# Substitutions in a minibinder against Lacticaseibacillus saniviri carbonic anhydrase

Target sequence: MKTIDTLEGLAMPELDYQHQNIWPNDFGQQQSPIALTDAIPADAIELAITQPWRINQEIDDATCIRLNGIGQTIIDAQPFQFQQAHFHAPAEHFVNSDVVAELHLVHQSAVGGLAVIGLPIYLGKANATFQSVLNHFERRHTTAIELELTTLLPSHGYLYHYIGSLTTPPLTEGVQWYLIDDKKLTVSPQQLAAYQASFVPNNREIQVRNHRRLLYQAFQIKERR

Starting binder, 63 residues: MKNYNKRVSEMTDEELVDLAKEFYVENHGHKPPPGTPKKSLIGYLRAYGNREQLEEIARLLRE

Here is the predicted structure of the unmutated complex.
Amino acid sequence: MKTIDTLEGLAMPELDYQHQNIWPNDFGQQQSPIALTDAIPADAIELAITQPWRINQEIDDATCIRLNGIGQTIIDAQPFQFQQAHFHAPAEHFVNSDVVAELHLVHQSAVGGLAVIGLPIYLGKANATFQSVLNHFERRHTTAIELELTTLLPSHGYLYHYIGSLTTPPLTEGVQWYLIDDKKLTVSPQQLAAYQASFVPNNREIQVRNHRRLLYQAFQIKERR
Amino acid sequence: MKNYNKRVSEMTDEELVDLAKEFYVENHGHKPPPGTPKKSLIGYLRAYGNREQLEEIARLLRE
């Protein structure tokens, strides 16, 4: 077990996804993930990546691979600091039956509010970024890695937007979710299998939408590059 | 970080909240949003394991 300065070598128990129904939830009825069905069209929004999402640490946090980094994103005129990315396999949000995993790009505003950009992942061609993640992965360790995740986003397309929660405890509500399903983000079957060899299924089941509005919006990325 | 030489089972709710906030930063890479209820932070710790596992987490966060 490593010291408090890092989680490297920490023998913490992973979250028990098989009994996720008993996870404490004091927030209520605005939970994530949800099925992305019956969306309401809304006005287009702009995204700007004003500082690229640069990763400098890869962490085995016992539940998933977490990629810590820095960056800055403006989502529909609201500025956020990029904090970390992590993967879930199987996927969390239901988009369609072909999605096999989901990447979460976690952002926090200056006043502490959370926004998460979610990227559904399909089987297909190998992904070089994901391969680098797999190559640097060491169980129970934090490793140095240099990646830029910005290129995983398409320059334009459509997204789903709704207000939900963290998908792991503490299940905090008020999270702004932006799901970008461009259908071109893929990993190979070998890459998916390599991830799944290290982690049990780490997806939360679909939560009731509870009359929340789910918006479907065109977007484009400004200031990319 | 506060001194956690006390066993987790003997901590007050305020001590558990402090432990949860420190663990949250280590586990998520950012601070909990303002207004996260104390009860939710304490529940967050319990999602990660039994009392012995929490004692180990508390010790490691102090070292």

The site on this carbonic anhydrase spans its N-terminal stretch through F27, a strand surface including R66, Q83, Q84, V106 and L114, and the loop from L166 to T172. All structures and binding outcomes here were computed, not measured.

Each variant was built on and compared with the reference, the best design up to that point. Substitutions always refer to the binder. The first reference was the starting binder, which could not be placed reliably on the target.

## P33D

Applied to this binder, P33D was predicted to be detrimental to binding. It exchanged a rigid loop proline for an acid, but neither design had a dependable pose, so contacts offered no explanation.

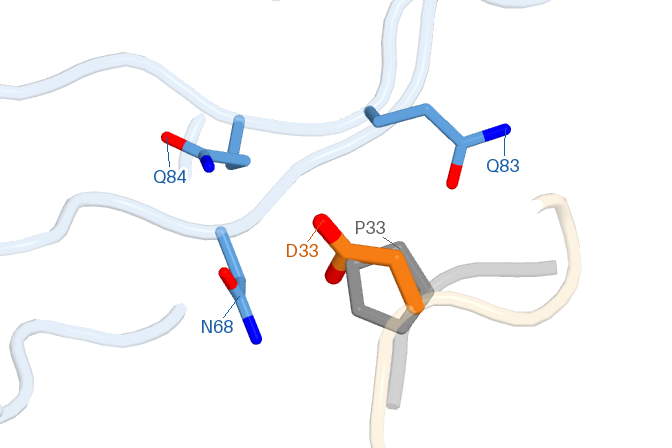
P33D near target N68, Q83 and Q84, with the old binder laid onto the new pose (old side chain gray, new orange, target blue). The close-ups each come from a single predicted structure, whose polar contacts are dashed; the description keeps to bonds found in a majority of the models.

## A47W+I57L+R62L

The computed call on A47W+I57L+R62L was worse. A bulky aromatic entered helix 2 and two leucines entered helix 3, yet the binding mode remained unresolved.

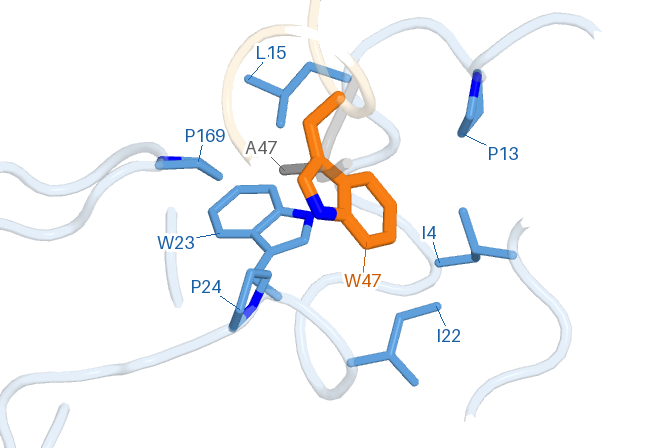
A47W beside target L15, W23, P24 and P169.

## H30Y

The binder bearing H30Y far outperformed the reference in the predictions. A defined pose emerged, with binder loop residue Y30 lying against target Q83, Q84, V106 and L114. The larger ring probably covered the valine and leucine better than histidine could, while its hydroxyl may have suited the glutamine edge. This variant became the reference.

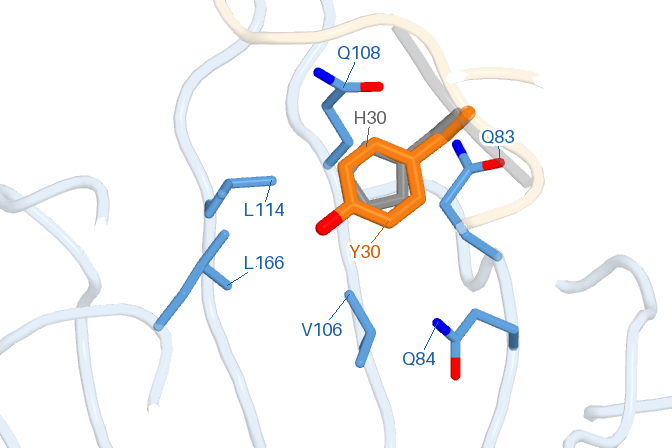
H30Y among target Q83, Q84, V106 and L114.

## G43A+Y48W+L60M

For the G43A+Y48W+L60M variant, predicted affinity declined sharply, and the pose became uncertain. Binder G43 had grazed target P24, Y48 had rested on target P13 and L15, and L60 had met target L10 and A11. Added bulk at 43 or 48 may have crowded the interface, though no substitution was isolated.

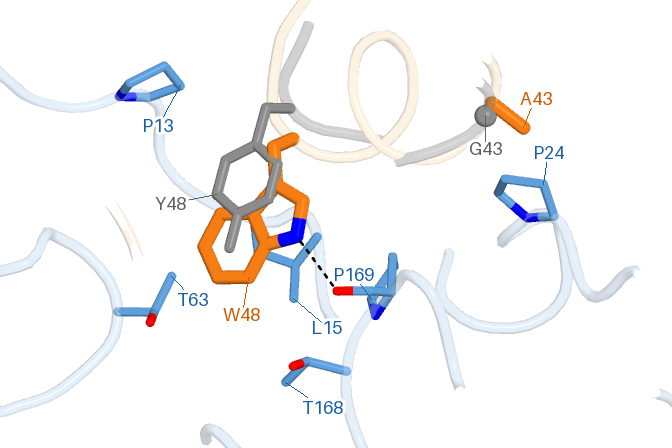
Y48W and G43A with target P13, L15 and P24.

## N27Q+P33E+L60F

N27Q+P33E+L60F was predicted to be strongly detrimental, again leaving no reliable pose. Binder N27 had hydrogen-bonded through its backbone to target R66, while P33 and L60 had made nonpolar contacts with the target, P33 at L114 and L60 at L10 and A11. Charge at 33 or a rigid ring at 60 could have disturbed these.

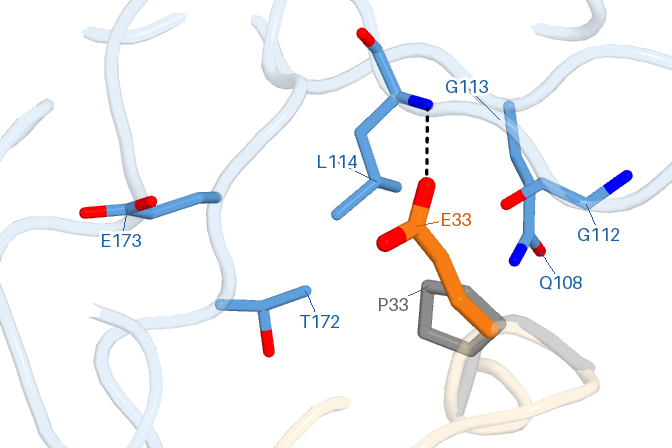
P33E near target G112, L114 and E173.

## F23R+Y30F+P37V

The modelled call on F23R+Y30F+P37V was much worse, with no settled placement. Three contacts were altered together: binder F23 with target M12, Y30 with the strand surface, and P37 with target F27. Arginine seemed a poor partner for methionine, but the lost hydroxyl or proline could also have mattered.

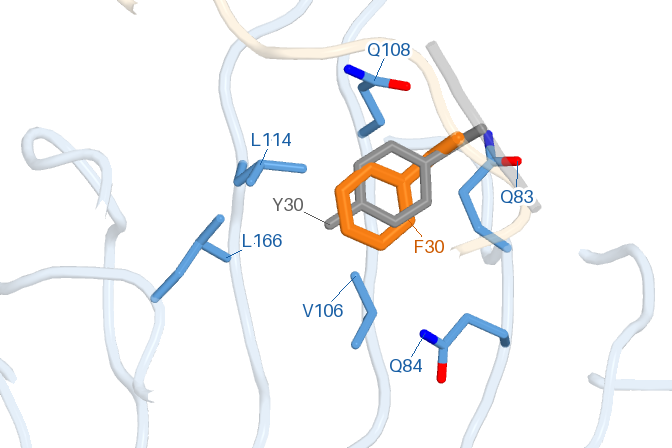
Y30F with target Q83, Q84, V106 and L114.

## H28M+Y30F+S40V

The binder bearing H28M+Y30F+S40V was predicted to fall far short of the reference. Binder M28 kept the backbone hydrogen bond to target Q84, whereas F30 lost its Q84 contact while retaining Q83, V106 and L114. Binder V40 reached target D26 and P170 as well as F27, but binder P37 left F27. Making all three side chains nonpolar may have been costly beside the target's glutamines and aspartate.

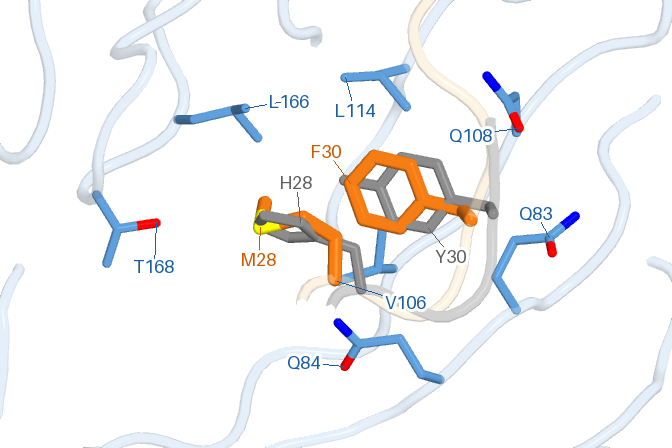
Y30F and H28M near target Q83, Q84, V106 and T168.

## Y30N+P34S+L60F

For Y30N+P34S+L60F, computed affinity dropped steeply and the pose was no longer dependable. Losing the ring at binder position 30 was a plausible cause, although the variant also replaced the proline against target G112 and the leucine against target L10 and A11.

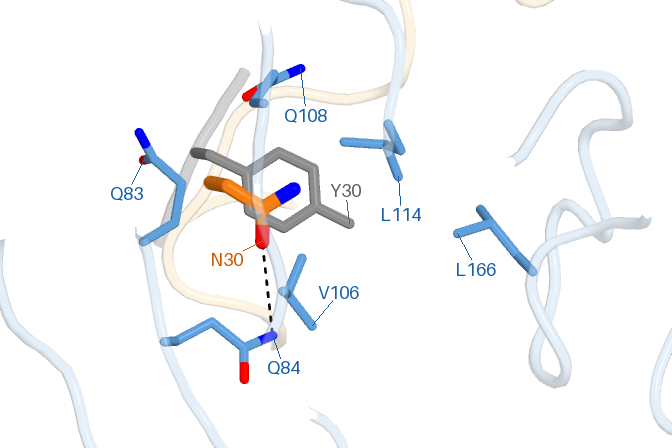
Y30N facing target Q83, Q84, V106 and L114.

## G49R+I57V+E63R

Applied together, G49R+I57V+E63R were predicted to benefit binding. Binder loop position 49, previously without a steady partner, now contacted target D16, and neighboring Y48 gained target E14. Arginine plausibly suited this acidic stretch, though it was not tested alone. In helix 3, V57 only brushed target A11, M12 and P13, where isoleucine had sat against P13. Position 63 made no lasting contact either way. All three substitutions joined H30Y in the reference.

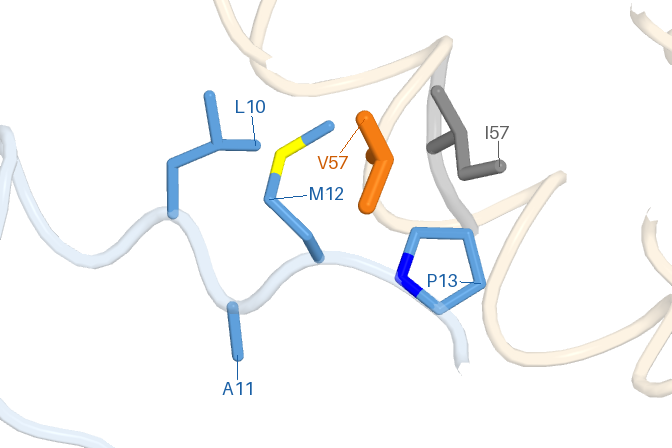
I57V beside target L10, A11, M12 and P13.

## N27L

The predicted call on N27L was worse. The helix 1 leucine kept the backbone hydrogen bond to target R66 and added contact with target M12, and binder R49 gained a backbone bond to target E14. However, binder L60 lost target L10, so the new contacts may have come at the expense of helix 3.

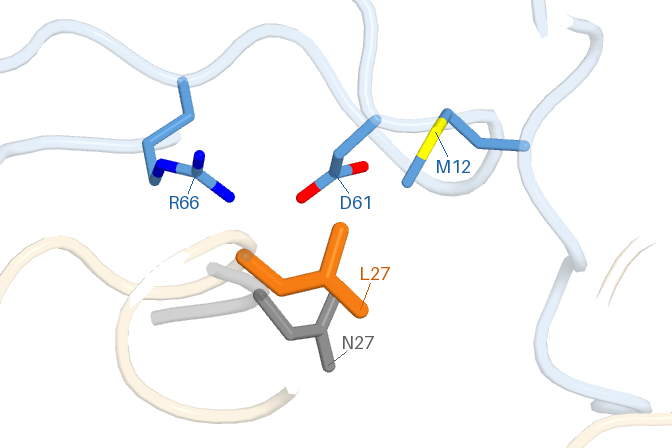
N27L near target M12, D61 and R66.

## P33E+P37L+Y44I

The binder bearing P33E+P37L+Y44I badly underperformed the reference in the models. Binder position 33 shifted from target L114 to G112, which binder P34 lost, and L37 merely skimmed target D26 where proline had met F27. Binder I44 preserved contact with target P169 and P170. Binder A47 and R49 gained backbone bonds to the target, but these apparently did not offset the disrupted loop.

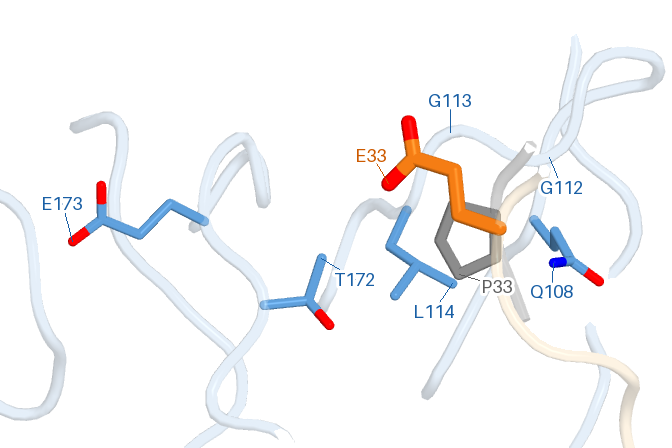
P33E with target G112, L114, T172 and E173.

## E26D

For the E26D variant, predicted affinity declined. The backbone bond from this helix 1 position to target R66 survived, and binder R49 gained a salt bridge to target E14, but binder L60 again lost target L10. The shorter acid may have held its charge awkwardly near the target's nonpolar N-terminal residues.

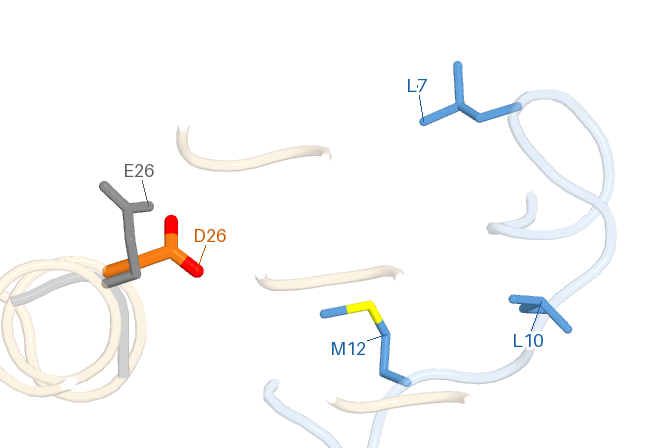
E26D near target L7, L10 and M12.

## P33K

Applied alone, P33K was predicted to be highly detrimental. The lysine contacted target T172 instead of L114, despite gains elsewhere between binder R49 and target E14, and binder V57 and target M12. With both charges faring poorly at 33, proline's compact nonpolar ring or its backbone restraint was probably what counted.

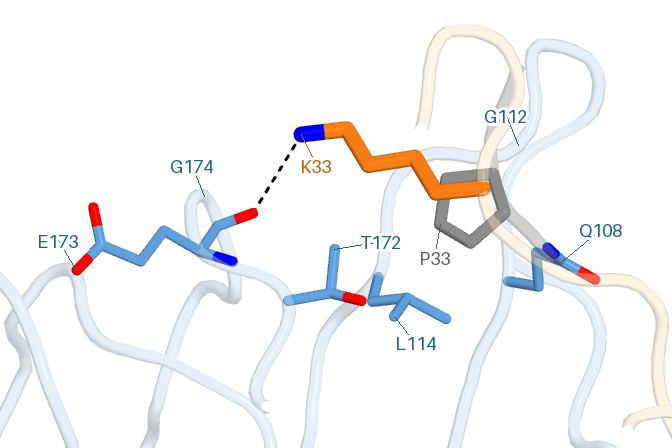
P33K among target G112, L114, T172 and E173.

## Y48I+L60Y+R63I

The computed call on Y48I+L60Y+R63I was far worse. Binder I48 kept only glancing contact with target P13 and E14 and lost L15. Binder Y60 gave up target L10 for a faint touch on K2, binder Q53 lost target P13, and position 63 remained unengaged. Thinner coverage of the target's N-terminal stretch likely explained the result.

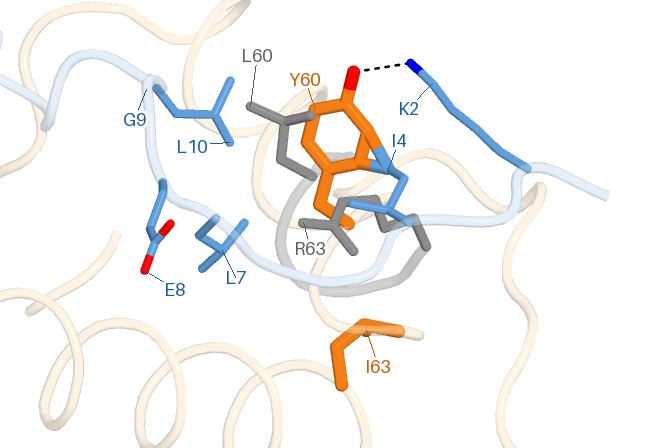
L60Y and R63I with target K2, I4, L7 and L10.

## E26K+Y30L+Y48Q

The binder bearing E26K+Y30L+Y48Q trailed the reference by a wide predicted margin. Binder K26 retained the backbone bond to target R66, but L30 scarcely reached the strand surface and Q48 kept only target P13. Binder K31 lost its backbone bond to target Q108, and S40 lost target F27. A new hydrogen bond from binder T36 to target T172 seemingly could not make up for removing both tyrosines.

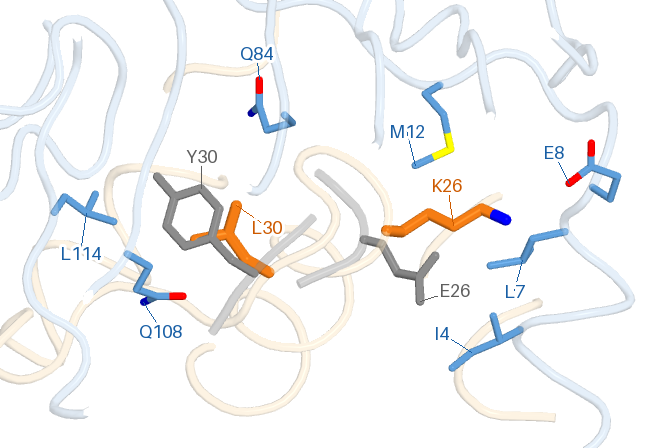
Y30L and E26K with target L7, M12, Q84 and L114.

## E26L+N27L+Y44M

For the E26L+N27L+Y44M variant, predicted affinity improved. Binder L26 settled against target L7 and M12, a nonpolar patch that probably suited leucine better than glutamate. Both leucines kept their backbone bonds to target R66, and M44 in helix 2 still covered target P169 and P170. Binder H28 and A47 gained hydrogen bonds to the backbone of target P169 and D16, respectively, while binder F23 lost target P13.

Since N27L alone had been unfavorable, the gain presumably depended on E26L, Y44M or the combination. This variant became the reference.

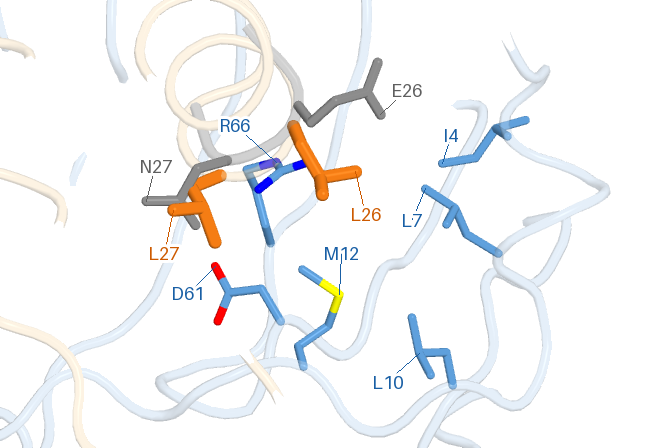
E26L and N27L near target L7, L10, M12 and R66.

## K31R

Applied to this binder, K31R was predicted to be neutral. This loop position bonded to target Q108 through its backbone, which either basic residue could supply. Binder F23 regained target P13 without evident benefit, and lysine was retained.

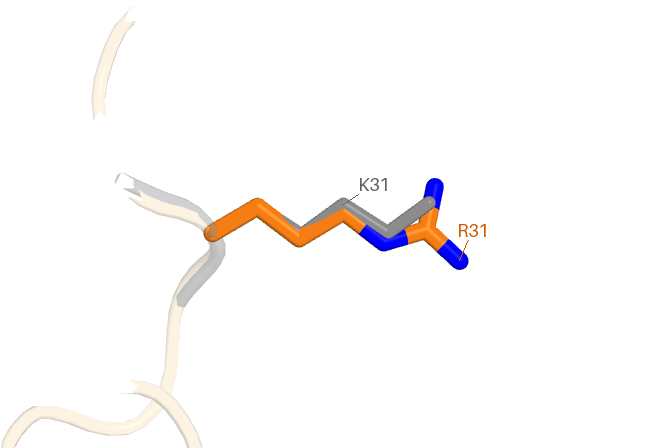
K31R, with no target residue close enough to be drawn.

## The final design and the target's preferences

The best design carried E26L+N27L+H30Y+Y44M+G49R+I57V+E63R and was predicted to bind far better than the start, with a confidently modelled interface.

Final sequence: MKNYNKRVSEMTDEELVDLAKEFYVLLHGYKPPPGTPKKSLIGMLRAYRNREQLEEVARLLRR

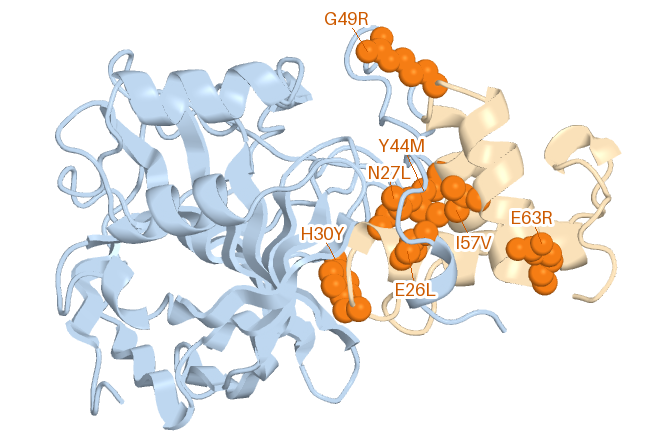
The final complex, with the target pale blue, the binder pale orange and side chains differing from the start as orange spheres.

The predictions favored tyrosine at binder position 30, over target Q83, V106 and L114, and proline at 33, against target G112 and L114. Single substitutions supported both. On evidence from combined changes, they also favored leucines at 26 and 60 and tyrosine at 48 along the target's L7 to L15 stretch, arginine at 49 beside target E14 and D16, and methionine at 44 over target P169 and P170.

Binder positions 26, 27, 28 and 31 supplied backbone hydrogen bonds to target R66, Q84 and Q108, while binder K39 and S40 gave target D26 polar partners. The models disfavored charge at 33, aspartate at 26 and N27L on its own, as well as every combination that replaced Y30, Y48, L60 or the loop prolines at 34 and 37.